# Variants of a minibinder against excisionase DUF1233

The target is excisionase DUF1233 from Betaproteobacteria: MDDIVTLPVKWVRADAYCRLTGEPMEAVLKRAQDGIWAAGKHYKRTGPRTLWINLIEATKWVDQQPHVESSFPRGSKSGSGNTAAA

The starting design is a 91-residue minibinder: SNNDEAIDRRIREIITSILVDMARAQERAEAEGGEETEAEIMRRVMAKAVRKHRDYIRTGRFARLARDLLGEILSPSQLRFFFRLVREGAQ

The site combines the target's N-terminal loop, from Thr6 to Lys10, with a helical surface carrying Ala16, Arg19, Leu20, Leu55, Ile56 and Thr59. The binder's first helix lies across target Leu20, Leu55 and Ile56, its second meets the N-terminal loop, and its third helix and the following loop cover the area around target Arg19. All structures and effects on binding described here are computed predictions, not measurements.

Each trial mutates the reference, meaning the best design so far, and is compared with it. Mutated residues always belong to the binder.

## 1. Ile15 to Leu

Predicted binding improves after Ile15 to Leu. Both side chains, in helix 1, only graze target Leu20. Elsewhere, binder Glu72 is no longer close to the like charge of target Asp15, while some packing on target Pro8 and Val9 is lost. Leucine may suit the helix better, but the contacts give no clear explanation. This variant becomes the reference.

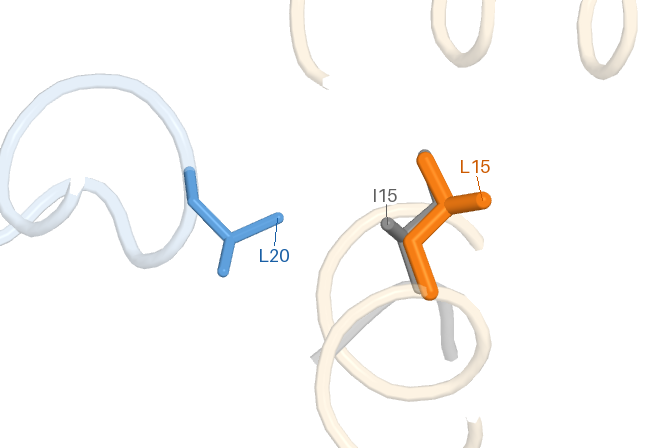
Ile15 to Leu beside target Leu20, with the old side chain in gray, the new one in orange and the target residue in blue. Here and below, any dashes link polar atoms that lie close in one sampled model; the text goes by what most predictions agree on, which may be fewer bonds.

## 2. Glu72 to Asp and Leu74 to Ala

In terms of modelled binding, Glu72 to Asp with Leu74 to Ala is a large step backward. Both sit in the loop after helix 3. Aspartate keeps the salt bridge to target Arg19, while alanine gives up a faint contact with target Val9. This trial alone cannot divide the cost between the two shortened side chains, and neither is kept.

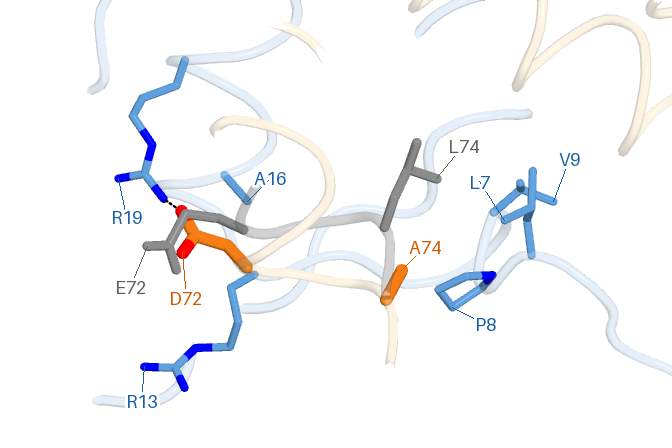
Glu72 to Asp and Leu74 to Ala, with target Val9, Ala16 and Arg19.

## 3. Glu27 to Trp

Glu27 to Trp is predicted to be strongly detrimental to binding. The glutamate, in helix 1, forms a salt bridge with target Lys10, whereas tryptophan merely rests against that lysine. Aromatic bulk appears to be a poor substitute for the charge pair, so Glu27 stays.

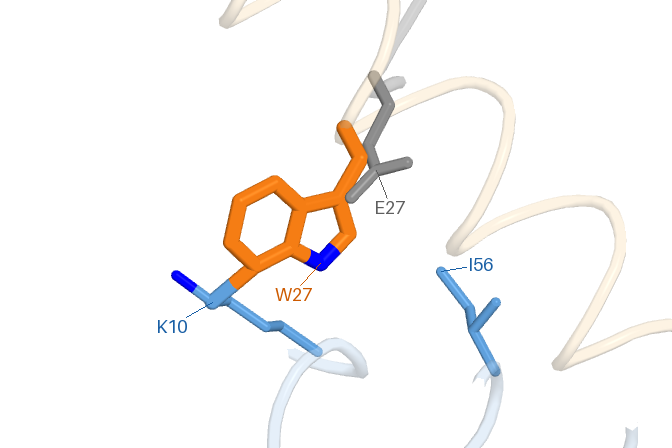
Glu27 to Trp, with target Lys10 and Ile56.

## 4. Ala25 to Ser and Leu65 to Met

Computed binding remains comparable after Ala25 to Ser and Leu65 to Met. These positions, in helices 1 and 3, make no lasting contact with the target before or after, which fits the lack of effect. The reference is unchanged.

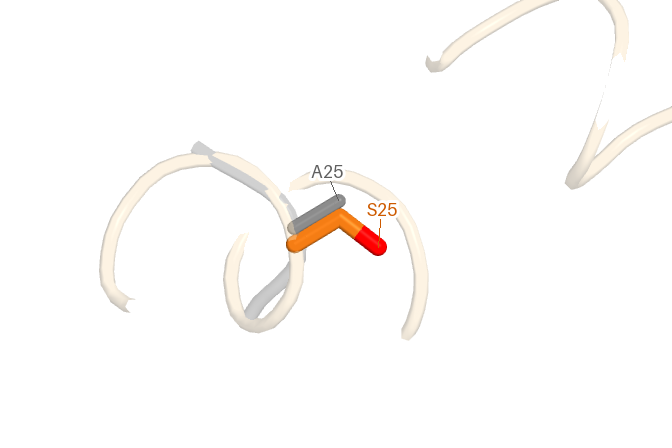
Ala25 to Ser, with no target residue near enough to draw.

## 5. Leu15 to Val

For predicted binding, Leu15 to Val is a large step back from the reference. Valine packs against target Leu20 more than leucine does, but binder Arg12 loses its hydrogen bond to the backbone of target Arg19. Binder Glu38 gains one to the backbone of target Thr6. Valine and isoleucine both branch next to the backbone, which helices tend to disfavor, and that may be why leucine outranks both. Leu15 stays.

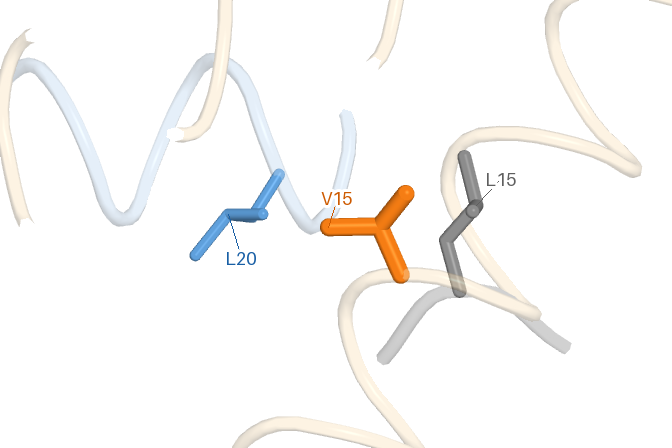
Leu15 to Val, with target Leu20.

## 6. Glu72 to Met

Glu72 to Met is predicted to be neutral for binding. The salt bridge with target Arg19 gives way to packing against target Asp15, Ala16 and Arg19. A long, flexible side chain can apparently make up for the missing charge by lying along this helix. The reference keeps Glu72.

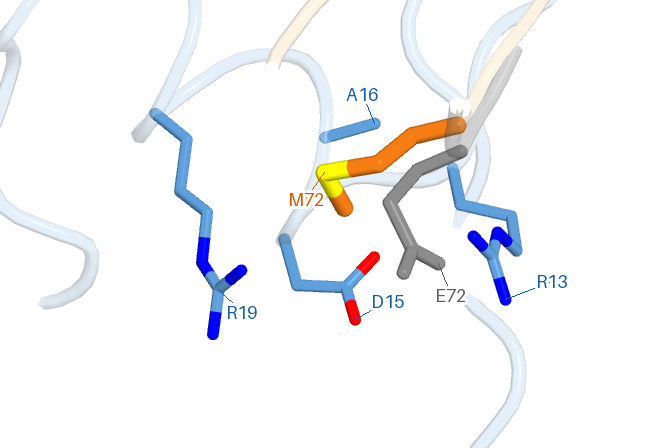
Glu72 to Met, with target Arg13, Asp15, Ala16 and Arg19.

## 7. Glu38 to Ile

Modelled binding improves after Glu38 to Ile. In the reference, this helix 2 glutamate only brushes target Val5, Thr6 and Leu7, while isoleucine packs against all three. This largely nonpolar stretch probably prefers an uncharged neighbor that it can approach closely. Ile38 joins Leu15 in the reference.

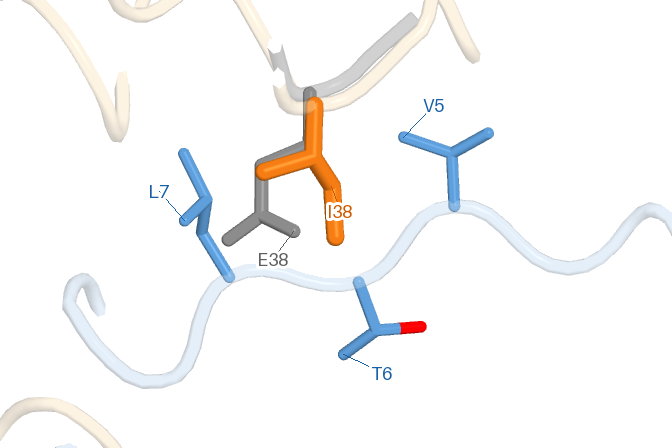
Glu38 to Ile, with target Val5, Thr6 and Leu7.

## 8. Ile38 to Gly and Ala90 to Leu

In terms of predicted binding, Ile38 to Gly with Ala90 to Leu is neither a gain nor a loss. The isoleucine's packing is replaced by backbone-to-backbone hydrogen bonds, from binder Gly38 to target Ile4 and Val5 and from binder Ala39 to target Ile4. Binder Ile41 and Phe81 also settle against target Leu7 and Ile4, respectively. Position 90, in helix 4, has no steady contact either way. One way of holding the target's loop seems to replace another, and neither mutation is carried forward.

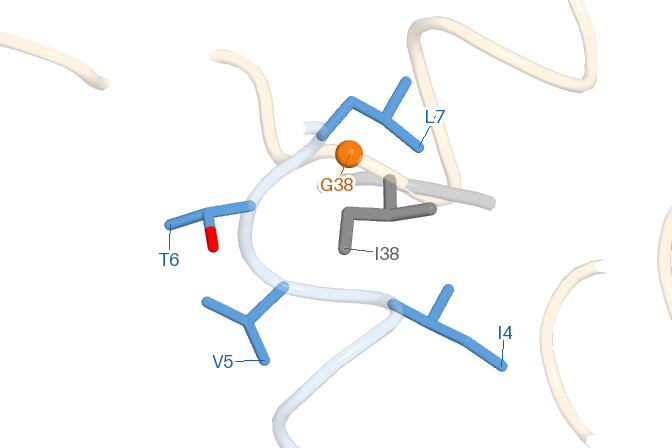
Ile38 to Gly, with target Ile4, Val5, Thr6 and Leu7.

## 9. Glu72 to Asp

Applied alone, Glu72 to Asp is predicted to be highly detrimental to binding. The salt bridge with target Arg19 survives, but binder Ala23 loses its packing on target Val9 and Lys10, and binder Gln26 its hydrogen bond to the backbone of target Leu7. Since methionine is tolerated here, length seems to matter more than charge: the shorter acid may reach the arginine only by disturbing helix 1. This mutation could also account for trial 2. Glu72 stays.

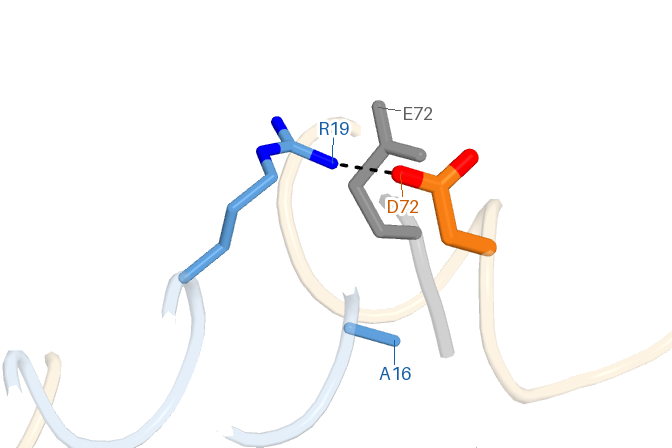
Glu72 to Asp, with target Ala16 and Arg19.

## 10. Ala23 to Leu

Computed binding deteriorates after Ala23 to Leu. The alanine, in helix 1, fits against target Val9, Lys10 and Ile56, whereas leucine meets Pro8, Leu55 and Ile56. Its binder neighbors Leu19, Arg24 and Gln26 each lose a contact, suggesting that the larger side chain keeps the helix from seating closely. Ala23 is retained.

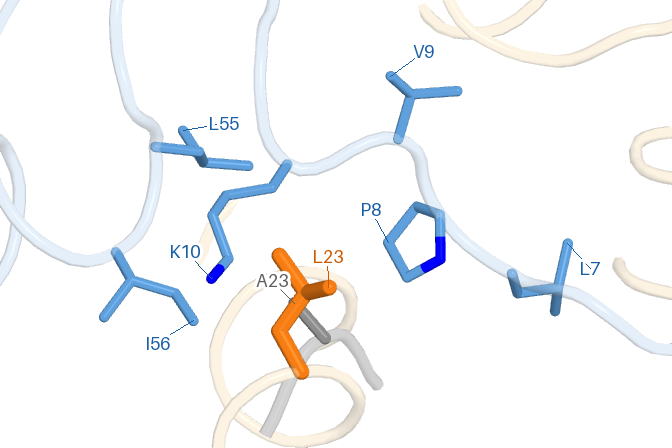
Ala23 to Leu, with target Pro8, Val9, Lys10, Leu55 and Ile56.

## 11. Arg12 to Glu and Arg24 to Trp

For modelled binding, Arg12 to Glu with Arg24 to Trp is a major step backward. Glu12 lacks the arginine's hydrogen bond to the backbone of target Arg19. Further along helix 1, position 24 leaves target Ile56 to hydrogen-bond with Thr59 and pack on Lys60. The binder shifts on the target, and its Leu19 loses hold of target Val9 and Leu55. Either mutation could be responsible, and both are dropped.

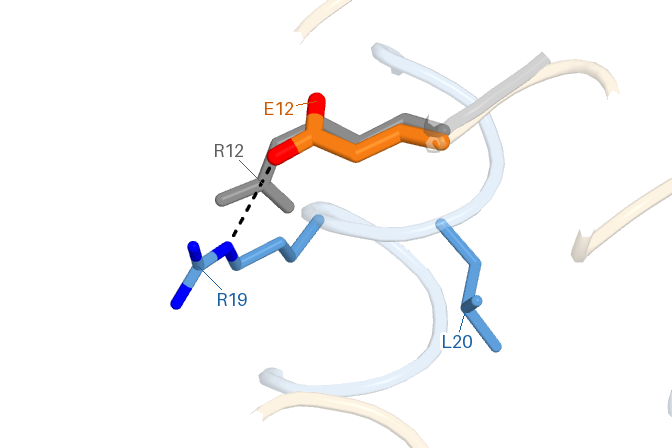
Arg12 to Glu, with target Arg19 and Leu20 and the old binder laid onto the new pose.

## 12. Thr37 to Tyr

Thr37 to Tyr is expected to be detrimental to binding. Neither residue, in the loop before helix 2, holds a contact with the target, so the effect looks indirect. Binder Ala23 loses target Val9 and Lys10, packing around target Leu7 rearranges, and binder Arg84 gains a salt bridge with target Asp2. The contacts do not show how tyrosine causes this. Thr37 stays.

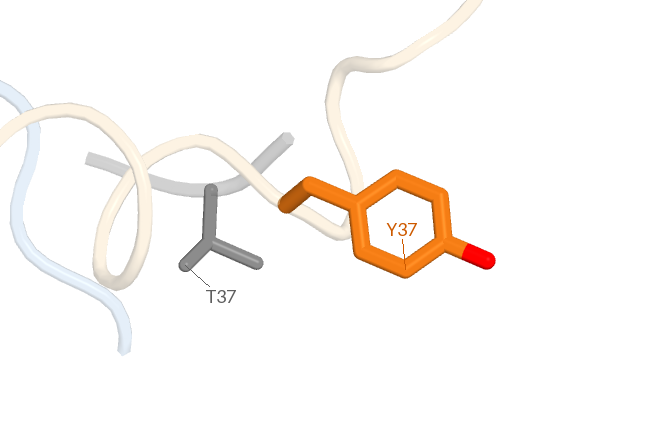
Thr37 to Tyr, with the old binder laid onto the new pose and no target residue near enough to draw.

## 13. Arg24 to Glu and Gln78 to Asn

Predicted binding deteriorates after Arg24 to Glu and Gln78 to Asn. Position 24 still lies against target Ile56 despite its reversed charge. In helix 4, position 78 trades packing on target Leu7 for a hydrogen bond to the backbone of Thr6, and binder Leu19 loses target Val9. Lost nonpolar contact may be the cost, though neither mutation is tested alone. The reference stands.

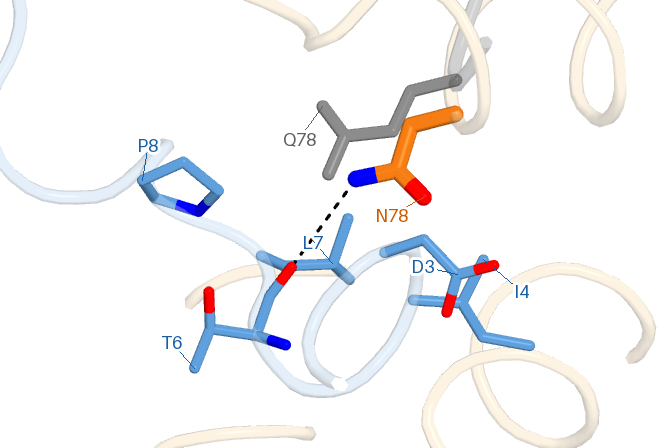
Gln78 to Asn, with target Ile4, Thr6, Leu7 and Pro8.

## 14. Val20 to His and Leu69 to Val

In terms of computed binding, Val20 to His with Leu69 to Val falls far behind the reference. Val20, in helix 1, sits on target Leu55 and Thr59, while histidine contacts Ile56 and Thr59. The smaller Val69, in helix 3, still reaches target Arg19 and Leu20. A polar ring may fit the hydrophobic patch poorly, or valine may suit helix 3 less well, and the trial cannot separate these. Neither is kept.

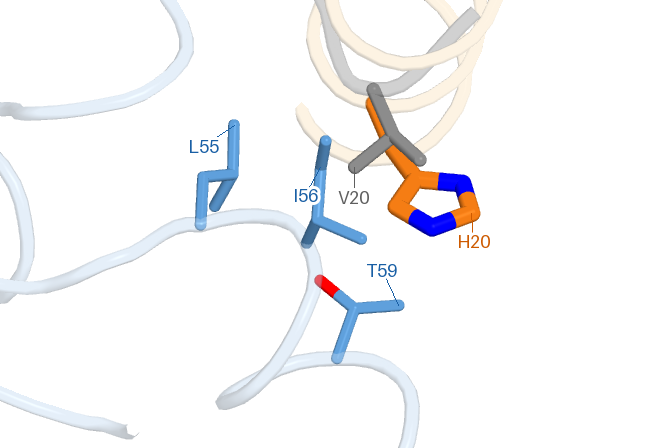
Val20 to His, with target Leu55, Ile56 and Thr59.

## 15. Arg12 to Asn

Arg12 to Asn is predicted to weaken binding. Both residues hydrogen-bond to the backbone of target Arg19, so the contacts leave the loss unexplained. Arginine's reach, charge or greater preference for helices may contribute. Arg12 stays.

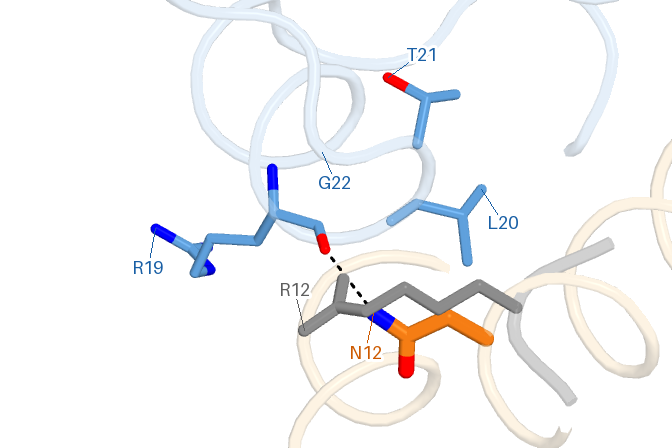
Arg12 to Asn, with target Arg19, Leu20, Thr21 and Gly22.

## 16. Glu35 to Gly and Ile38 to Gly

Modelled binding improves after Glu35 to Gly and Ile38 to Gly. As in trial 8, side-chain packing at position 38 gives way to backbone hydrogen bonds with target Ile4 and Val5, supported by new contacts from binder Ala39, Ile41 and Phe81. Position 35 makes no steady target contact in either form. Because Gly38 brings no gain when paired with Leu90, Gly35 may help by loosening the preceding loop, but neither glycine is tested alone. Both are carried forward.

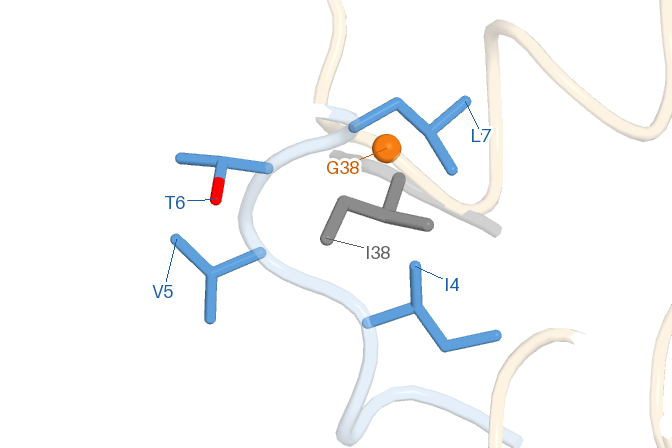
Ile38 to Gly, with target Ile4, Val5, Thr6 and Leu7.

## The final design

The best design overall carries Ile15 to Leu, Glu35 to Gly and Glu38 to Gly, and is predicted to bind far better than the start, with a confidently modelled interface.

Its sequence is: SNNDEAIDRRIREILTSILVDMARAQERAEAEGGGETGAEIMRRVMAKAVRKHRDYIRTGRFARLARDLLGEILSPSQLRFFFRLVREGAQ

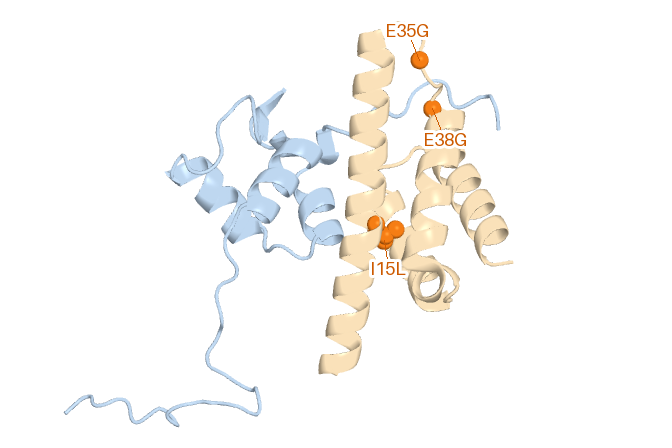
The final complex, with the target in pale blue, the binder in pale orange and the side chains that differ from the start as orange spheres.

## What the target wants from a binder

The predictions favor a first helix that sits close to the target's hydrophobic surface. Binder Leu19 and Val20 cover target Leu20, Leu55 and Thr59, and a small Ala23 fits against target Val9, Lys10 and Ile56. Around them, the preferred residues are an acid at 27 to pair with target Lys10, arginine at 12 to meet the backbone of target Arg19, and leucine at 15.

Around target Ala16 and Arg19, binder Leu69 and Ile73 supply nonpolar packing, and position 72 needs a long side chain, with glutamate and methionine both serving. The target's N-terminal loop favors an uncharged partner at binder position 38. Isoleucine offers packing, but the best result comes from backbone pairing through Gly38 in combination with Gly35, while binder Ile41, Met42, Gln78 and Phe81 pack around target Ile4 and Leu7.

The predictions argue against bulk at binder position 23, tryptophan at 27, valine at 15, asparagine at 12, tyrosine at 37 and aspartate at 72. Substitutions at 20, 24, 69, 74 and 78 fare poorly but are tested only in pairs, so their individual requirements are less certain.